Designing a minibinder against acyl-CoA thioesterase YbgC

The target is the bacterial acyl-CoA thioesterase YbgC.

Target sequence: MNAETDRFLAVTLDVRVSTYDIDYAGHVSNISYFRWLEDMRLKILEEYFPLDELMQEGYMPILAGSQIKYKRAIRLFDKPKGEMWISDITAATMTFTGRFLVNGEVCTEASHQGLFISSTTARPCRLPPRIVEAYKTWQEKK

Starting binder sequence: SAMEYYEKAMEALESGDEEKFKEMLQKMLEIAGNSEDPEDQLEILLDLFALLLKMKENGYDPEQIQQLGQIIMNFLPDYAEDVQAIINQ

Every structure and outcome described here comes from computer prediction rather than measurement.

The first candidate makes two replacements in the binder, methionine 3 to glutamate in helix 1 and glutamate 81 to lysine in helix 5. Met3 rests against the target's Arg123, while Glu81 sits near the like-charged target Asp88. Owing to this pair, the complex is predicted to strengthen, and the candidate becomes the working design. Glu3 forms a salt bridge with Arg123, and Lys81 forms one with Asp88 while touching target Thr90. Better charge matching probably explains the gain, though neither replacement can be credited alone.

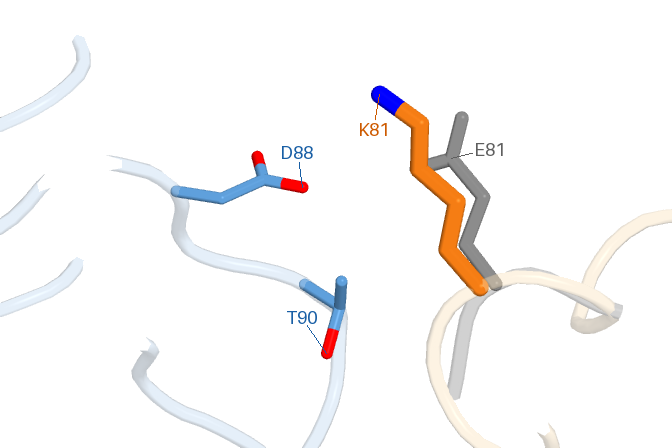
Glutamate 81 to lysine beside target Asp88 and Thr90, with the old side chain gray, the new one orange and target residues blue. The close-ups each come from a single predicted structure, whose polar contacts are dashed; the description keeps to bonds found in a majority of the models.

Next comes alanine 85 to lysine, in helix 5, where the alanine touches target Thr93 and Gln113. What this does, basically, is boost predicted binding, so it joins the working design. Lys85 keeps both contacts, reaches target Thr90, hydrogen bonds to target Thr95 and makes another salt bridge with Asp88. Its long, positively charged side chain apparently finds polar partners beyond alanine's reach.

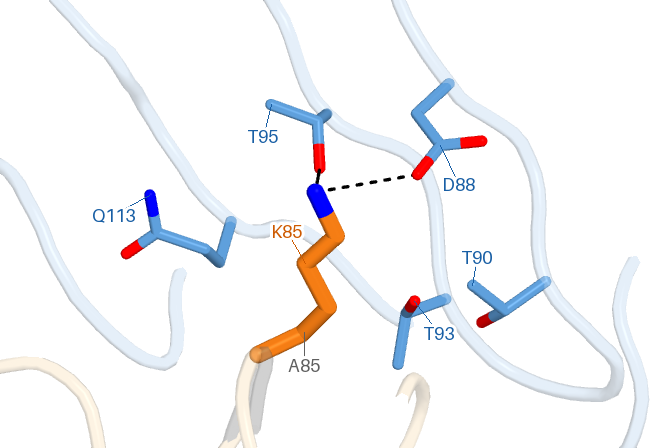
Alanine 85 to lysine among target Asp88, Thr90, Thr93, Thr95 and Gln113.

In helix 3, glutamate 39 to glutamine is paired with leucine 42 to glutamate. Glu39 forms a salt bridge with target Arg126, and Leu42 lies against the same arginine. With these replacements, the modelled complex seems far more loosely bound, and both are dropped. The binder has no reliable placement. Moving the negative charge one turn along the helix may not make up for losing the original bridge and the leucine's packing.

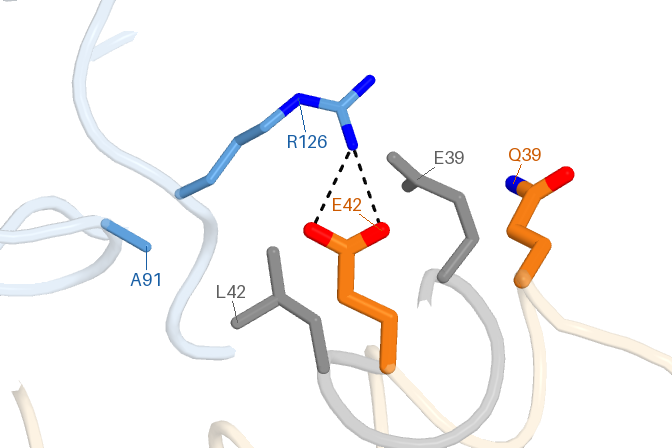
Glutamate 39 to glutamine and leucine 42 to glutamate near target Ala91 and Arg126.

Leucine 46 to phenylalanine alters a helix 3 residue that sits on the target's loop residues Pro124 and Cys125. Owing to this replacement, the predicted complex weakens, so leucine stays. The ring adds contacts with target Ala92 and Arg126, but binder Tyr79 loses touch with target Ala91. The extra bulk may disturb the neighboring fit.

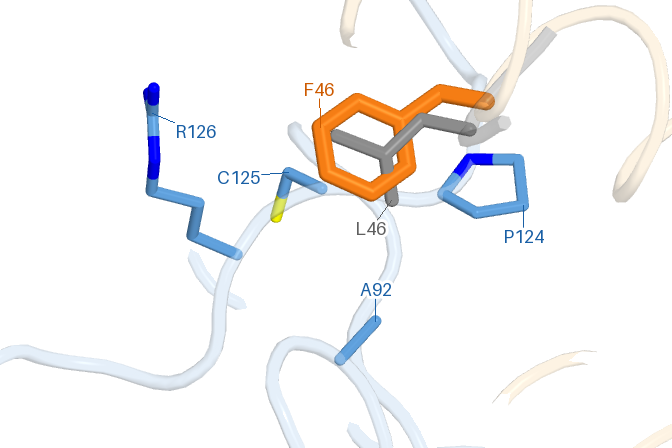
Leucine 46 to phenylalanine with target Ala92, Pro124, Cys125 and Arg126.

Another candidate combines leucine 53 to phenylalanine with aspartate 82 to glutamate. Leu53, in helix 3, contacts the target's strand residues Ala64 and Leu115. Asp82, in helix 5, nestles against a target loop, hydrogen bonding to Thr90 and the backbone of Ala91 and Ala92. What the pair does, basically, is sharply reduce predicted binding, and it is set aside. No dependable bound structure emerges. Either larger side chain could spoil a close fit.

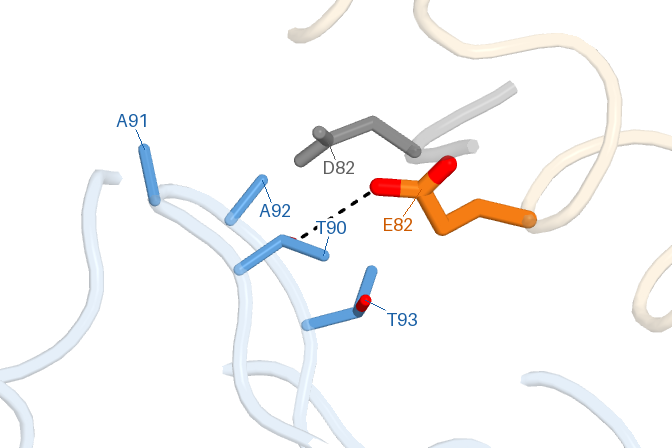
Aspartate 82 to glutamate beside target Thr90, Ala91, Ala92 and Thr93.

Leucine 53 to glutamate is then tried with glutamine 89 to methionine. Leu53 covers target Ala64 and Leu115, while Gln89, at the binder's C-terminus, only grazes target Gly65, Ser66 and Gln67. With both replacements, the complex seems much more loosely bound in the prediction, and neither is kept. The binder's position is uncertain. A charge on that hydrophobic patch is the likelier cause, though it is not tested alone.

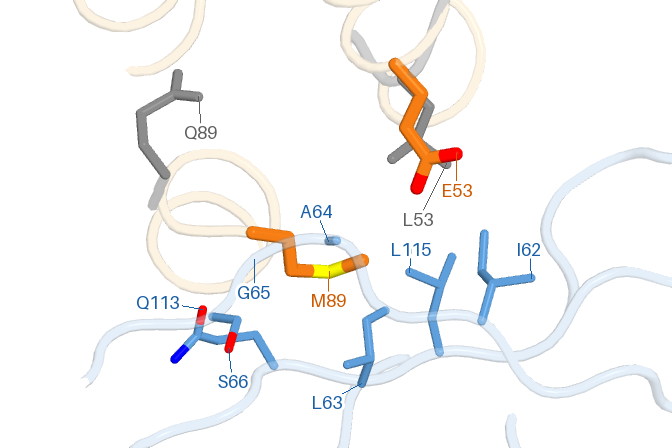
Leucine 53 to glutamate and glutamine 89 to methionine near target Ile62, Ala64, Gly65, Ser66 and Leu115.

The next candidate joins leucine 46 to methionine with aspartate 82 to glutamate, changing the contact with target Pro124 and Cys125 and the hydrogen bonds to the target's Thr90 loop. Owing to these replacements, the modelled complex weakens greatly, and the working design stands. No trustworthy placement is found. Both candidates carrying Glu82 fare this way, suggesting that the loop needs aspartate's shorter reach, although each carries a second replacement.

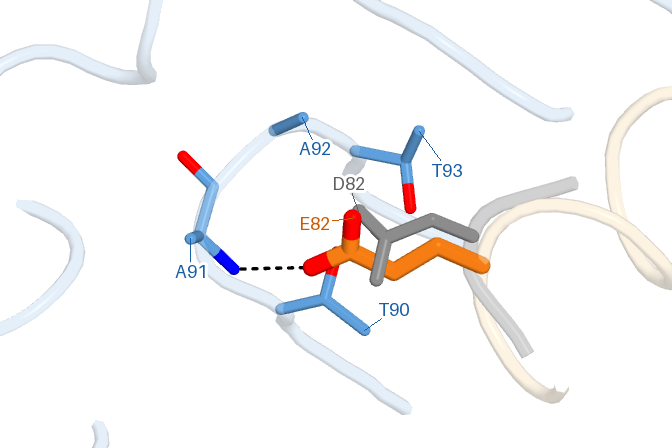
Aspartate 82 to glutamate next to target Thr90, Ala91, Ala92 and Thr93.

Isoleucine 86 to threonine comes together with glutamine 89 to histidine. Ile86, in helix 5, leans on target Thr93 and Leu115, and Gln89 skims the target strand around Ser66. What these do, basically, is cut predicted binding severely, so they are discarded. Neither new residue holds a steady contact, and the binder shifts. Its Phe49 now meets Thr93 and Leu115 and its Leu42 meets target Ala91, but Leu53 loses its contacts and Lys81 its salt bridge. Polar threonine may suit this hydrophobic spot poorly, though the histidine could contribute.

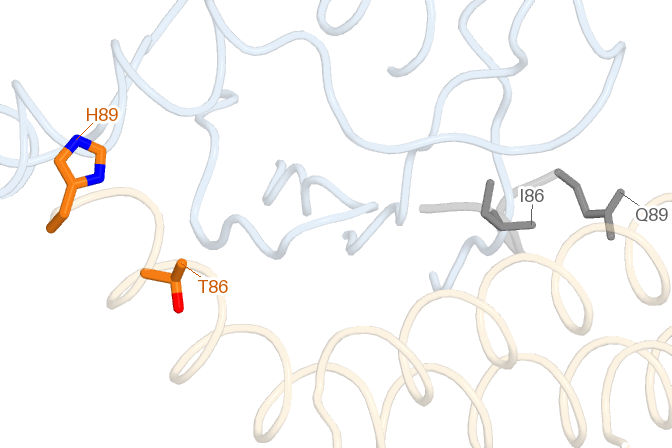
Isoleucine 86 to threonine and glutamine 89 to histidine, with no target residue near enough to draw.

Isoleucine 86 to leucine changes the same contact with target Thr93 and Leu115. With this replacement, the modelled complex seems about as tightly bound, and isoleucine is retained. Leu86 only brushes target Ala64 and Leu115. Binder Phe49 gains a contact with target Ala92, while binder Asn88 loses one with target Gln113. Close packing at position 86 appears dispensable when the residue stays hydrophobic.

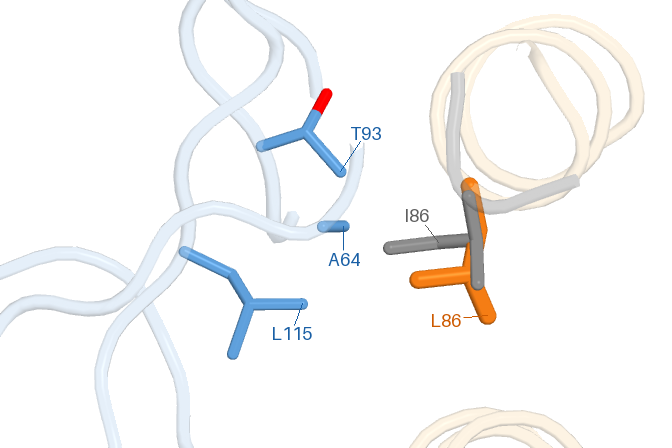
Isoleucine 86 to leucine near target Ala64, Thr93 and Leu115.

Leucine 46 to glutamate and phenylalanine 49 to glutamine replace two helix 3 residues that press on target Pro124, with Leu46 also touching Cys125. Owing to the pair, the complex is predicted to weaken drastically, and it is not adopted. The binder finds no well-defined position. Proline's ring offers a nonpolar surface, which these polar side chains probably cover poorly.

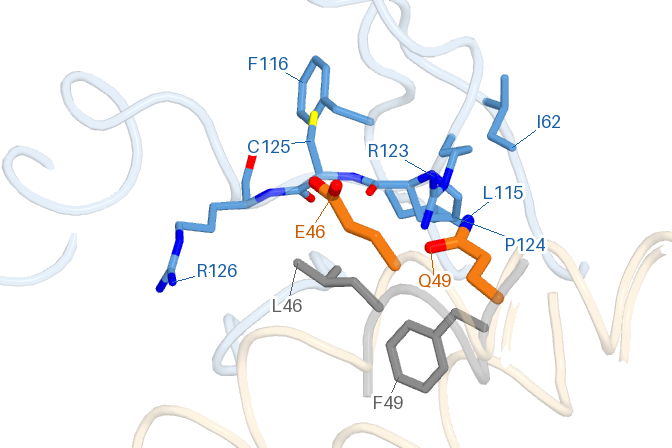
Leucine 46 to glutamate and phenylalanine 49 to glutamine near target Leu115, Arg123, Pro124, Cys125 and Arg126.

Leucine 46 to tyrosine again alters the contact with target Pro124 and Cys125. What it does, basically, is greatly reduce predicted binding, so leucine remains. Tyr46 also reaches target Ala92 and Arg126, hydrogen bonding to the arginine's backbone, and binder Asp82 and Lys85 gain hydrogen bonds to target Thr93. However, Leu42 comes away from Arg126, and Lys85 stops packing against target Asp88 and Thr90. As with phenylalanine, a large ring seems to unsettle the surrounding contacts.

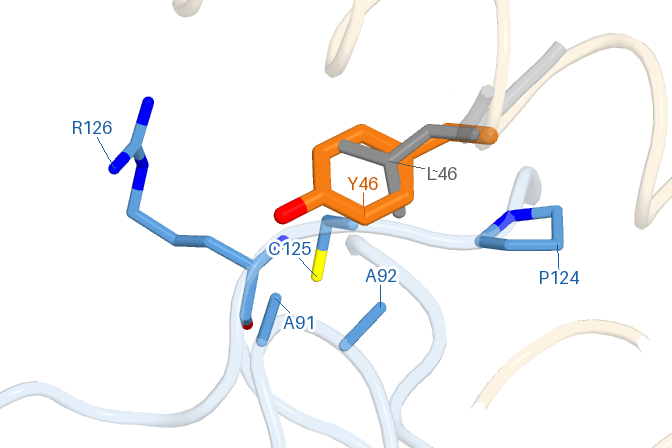
Leucine 46 to tyrosine with target Ala91, Ala92, Pro124, Cys125 and Arg126.

Phenylalanine 49 to histidine is combined with leucine 53 to isoleucine, at the helix 3 positions facing target Pro124 and target Ala64 and Leu115, respectively. With this pair, the predicted complex seems far more loosely bound, and both are left out. No reliable arrangement results. Histidine is more polar and isoleucine branches nearer the backbone, so either might disrupt the hydrophobic packing.

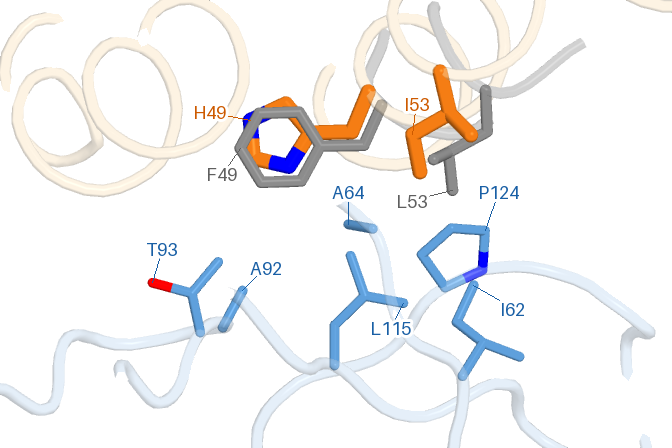
Phenylalanine 49 to histidine and leucine 53 to isoleucine near target Ile62, Ala64, Thr93, Leu115 and Pro124.

Glutamate 3 to aspartate shortens the helix 1 side chain that forms a salt bridge with target Arg123. After this replacement, the modelled complex stays about as intact as before, and glutamate is kept. Asp3 preserves the bridge and binder Glu7 adds another, while binder Asn88 loses its contact with target Gln113. Either acid appears able to serve here.

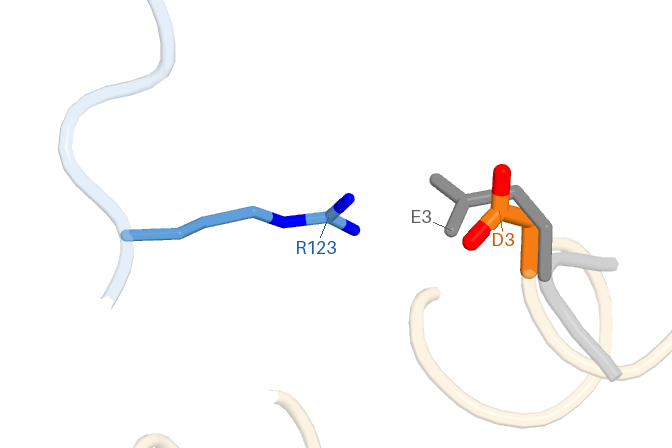
Glutamate 3 to aspartate beside target Arg123.

The following candidate has aspartate 47 to arginine and lysine 85 to valine. Asp47, in helix 3, pairs with target Arg123, and Lys85 bonds to target Asp88 and Thr95. What these replacements do, basically, is reduce predicted binding, and they are not carried forward. Arg47 puts a positive charge beside Arg123, and Val85 touches only target Thr93 and Gln113, as alanine did. Repulsion and the lost polar bonds may both contribute.

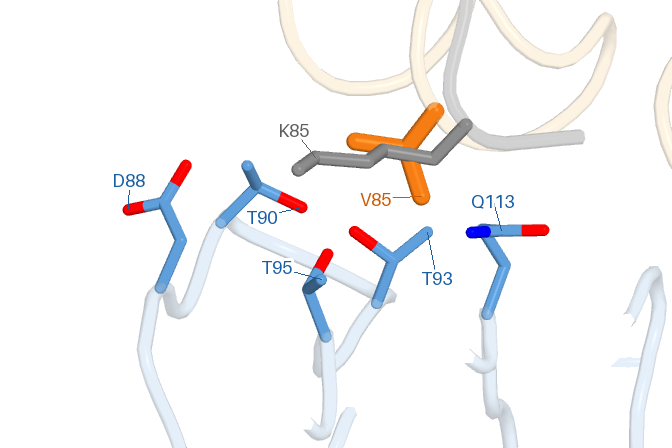
Lysine 85 to valine among target Asp88, Thr90, Thr93, Thr95 and Gln113.

Aspartate 47 to glutamate with phenylalanine 49 to glutamine changes the salt bridge to target Arg123 and the contact with target Pro124. With both, the complex seems much more loosely bound in the model, and the working design is unchanged. The binder cannot be placed with confidence. Since glutamate keeps the charge, losing the phenylalanine is the more plausible cause, in line with the earlier candidates that replace it.

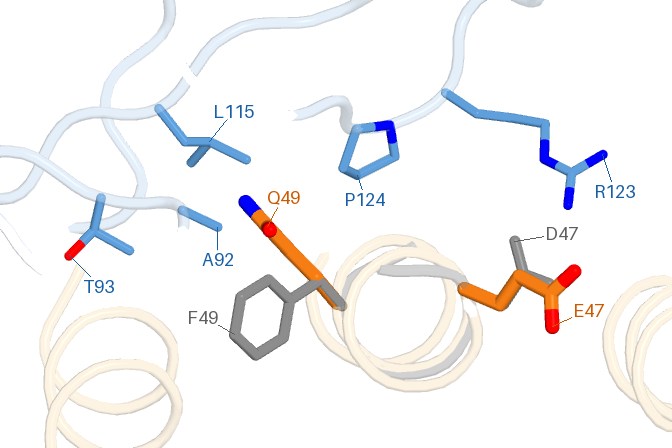
Aspartate 47 to glutamate and phenylalanine 49 to glutamine near target Ala92, Leu115, Arg123 and Pro124.

Tyrosine 6 to arginine is tried alongside aspartate 47 to tyrosine. Tyr6, in helix 1, lies against target Arg123, the salt bridge partner of Asp47. Owing to these replacements, the predicted complex weakens sharply, and both are dropped. No convincing bound structure is found. Adding a positive charge near Arg123 while removing a negative one is probably unfavorable.

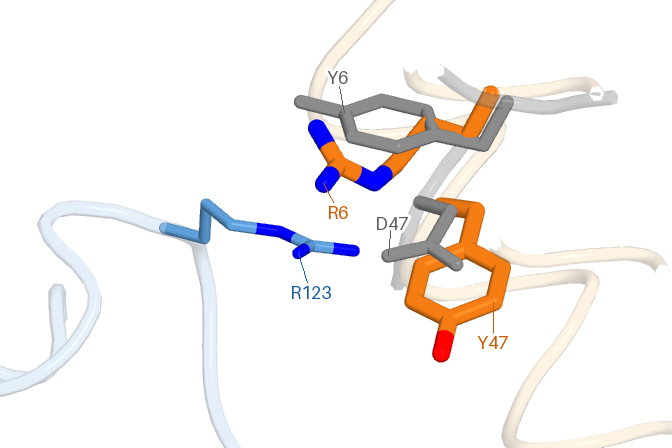
Tyrosine 6 to arginine and aspartate 47 to tyrosine around target Arg123.

Next are isoleucine 71 to leucine and isoleucine 86 to valine. Ile71, in helix 4, has no consistent contact with the target, while Ile86 touches target Thr93 and Leu115. What the pair does, basically, is boost predicted binding, and it enters the working design. Leu71 makes no steady contact either, and Val86 only grazes target Ala64, Thr93 and Leu115. The contacts do not explain the gain, and neither replacement is tested separately.

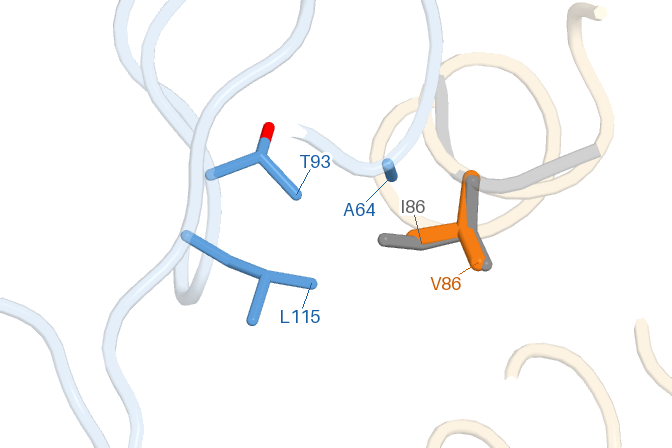
Isoleucine 86 to valine near target Ala64, Thr93 and Leu115.

Aspartate 47 to phenylalanine replaces one of the binder's salt bridge partners for target Arg123. With this replacement, the modelled complex seems about as tightly bound, and aspartate stays. Phe47 lies against the arginine instead. Aromatic rings can pack well on arginine, which may offset the lost bridge.

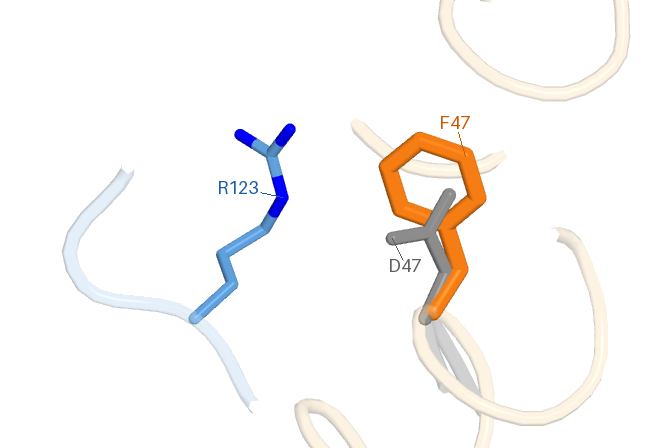
Aspartate 47 to phenylalanine beside target Arg123.

Glutamate 39 to lysine and leucine 42 to arginine change the two helix 3 residues that hold target Arg126 by charge and by packing. Owing to the pair, the complex is predicted to weaken greatly, and it is set aside. The binder has no dependable position, probably because two positive side chains now face a positive target residue.

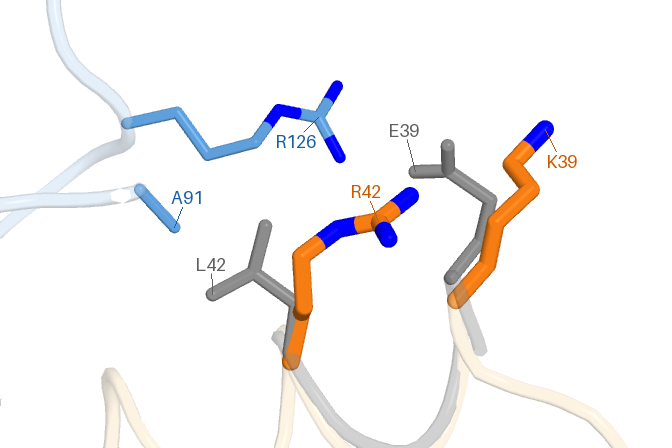
Glutamate 39 to lysine and leucine 42 to arginine near target Ala91 and Arg126.

The best design overall carries Glu3, Leu71, Lys81, Lys85 and Val86. It is predicted to bind far better than the starting binder, and its interface is modelled with confidence.

Final binder sequence: SAEEYYEKAMEALESGDEEKFKEMLQKMLEIAGNSEDPEDQLEILLDLFALLLKMKENGYDPEQIQQLGQLIMNFLPDYAKDVQKVINQ

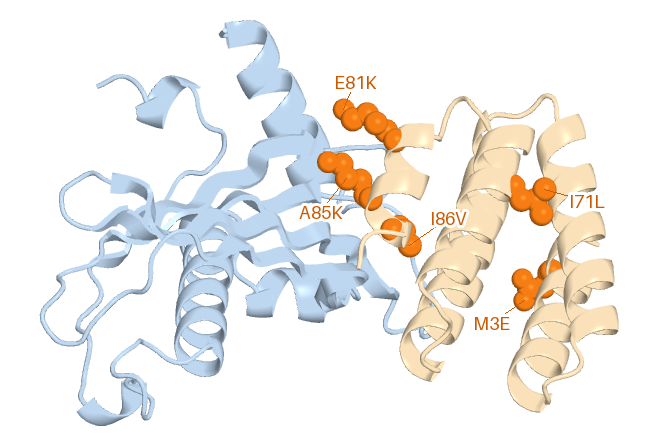
The whole final complex, with the target pale blue, the binder pale orange and side chains that differ from the start as orange spheres.

The predictions favor a binder with hydrophobic contacts along helix 3 and matching charges around them. Leu46, Phe49 and Ala50 cover target Pro124, while Leu53 covers target Ala64 and Leu115, beside a hydrogen bond from binder Lys56 to the Ala64 backbone. Position 46 does better with leucine than with an aromatic ring, and every candidate making position 46, 49 or 53 polar fares much worse, though always with a second replacement.

Target Arg123 is best met by an acid at binder position 3, Tyr6, and aspartate or phenylalanine at 47, and target Arg126 by Glu39 and Leu42. The predictions argue against positive charges near either arginine. On helix 5, they favor lysines at 81 and 85 facing target Asp88, aspartate rather than glutamate at 82 for the target's Thr90 loop, and an aliphatic residue at 86.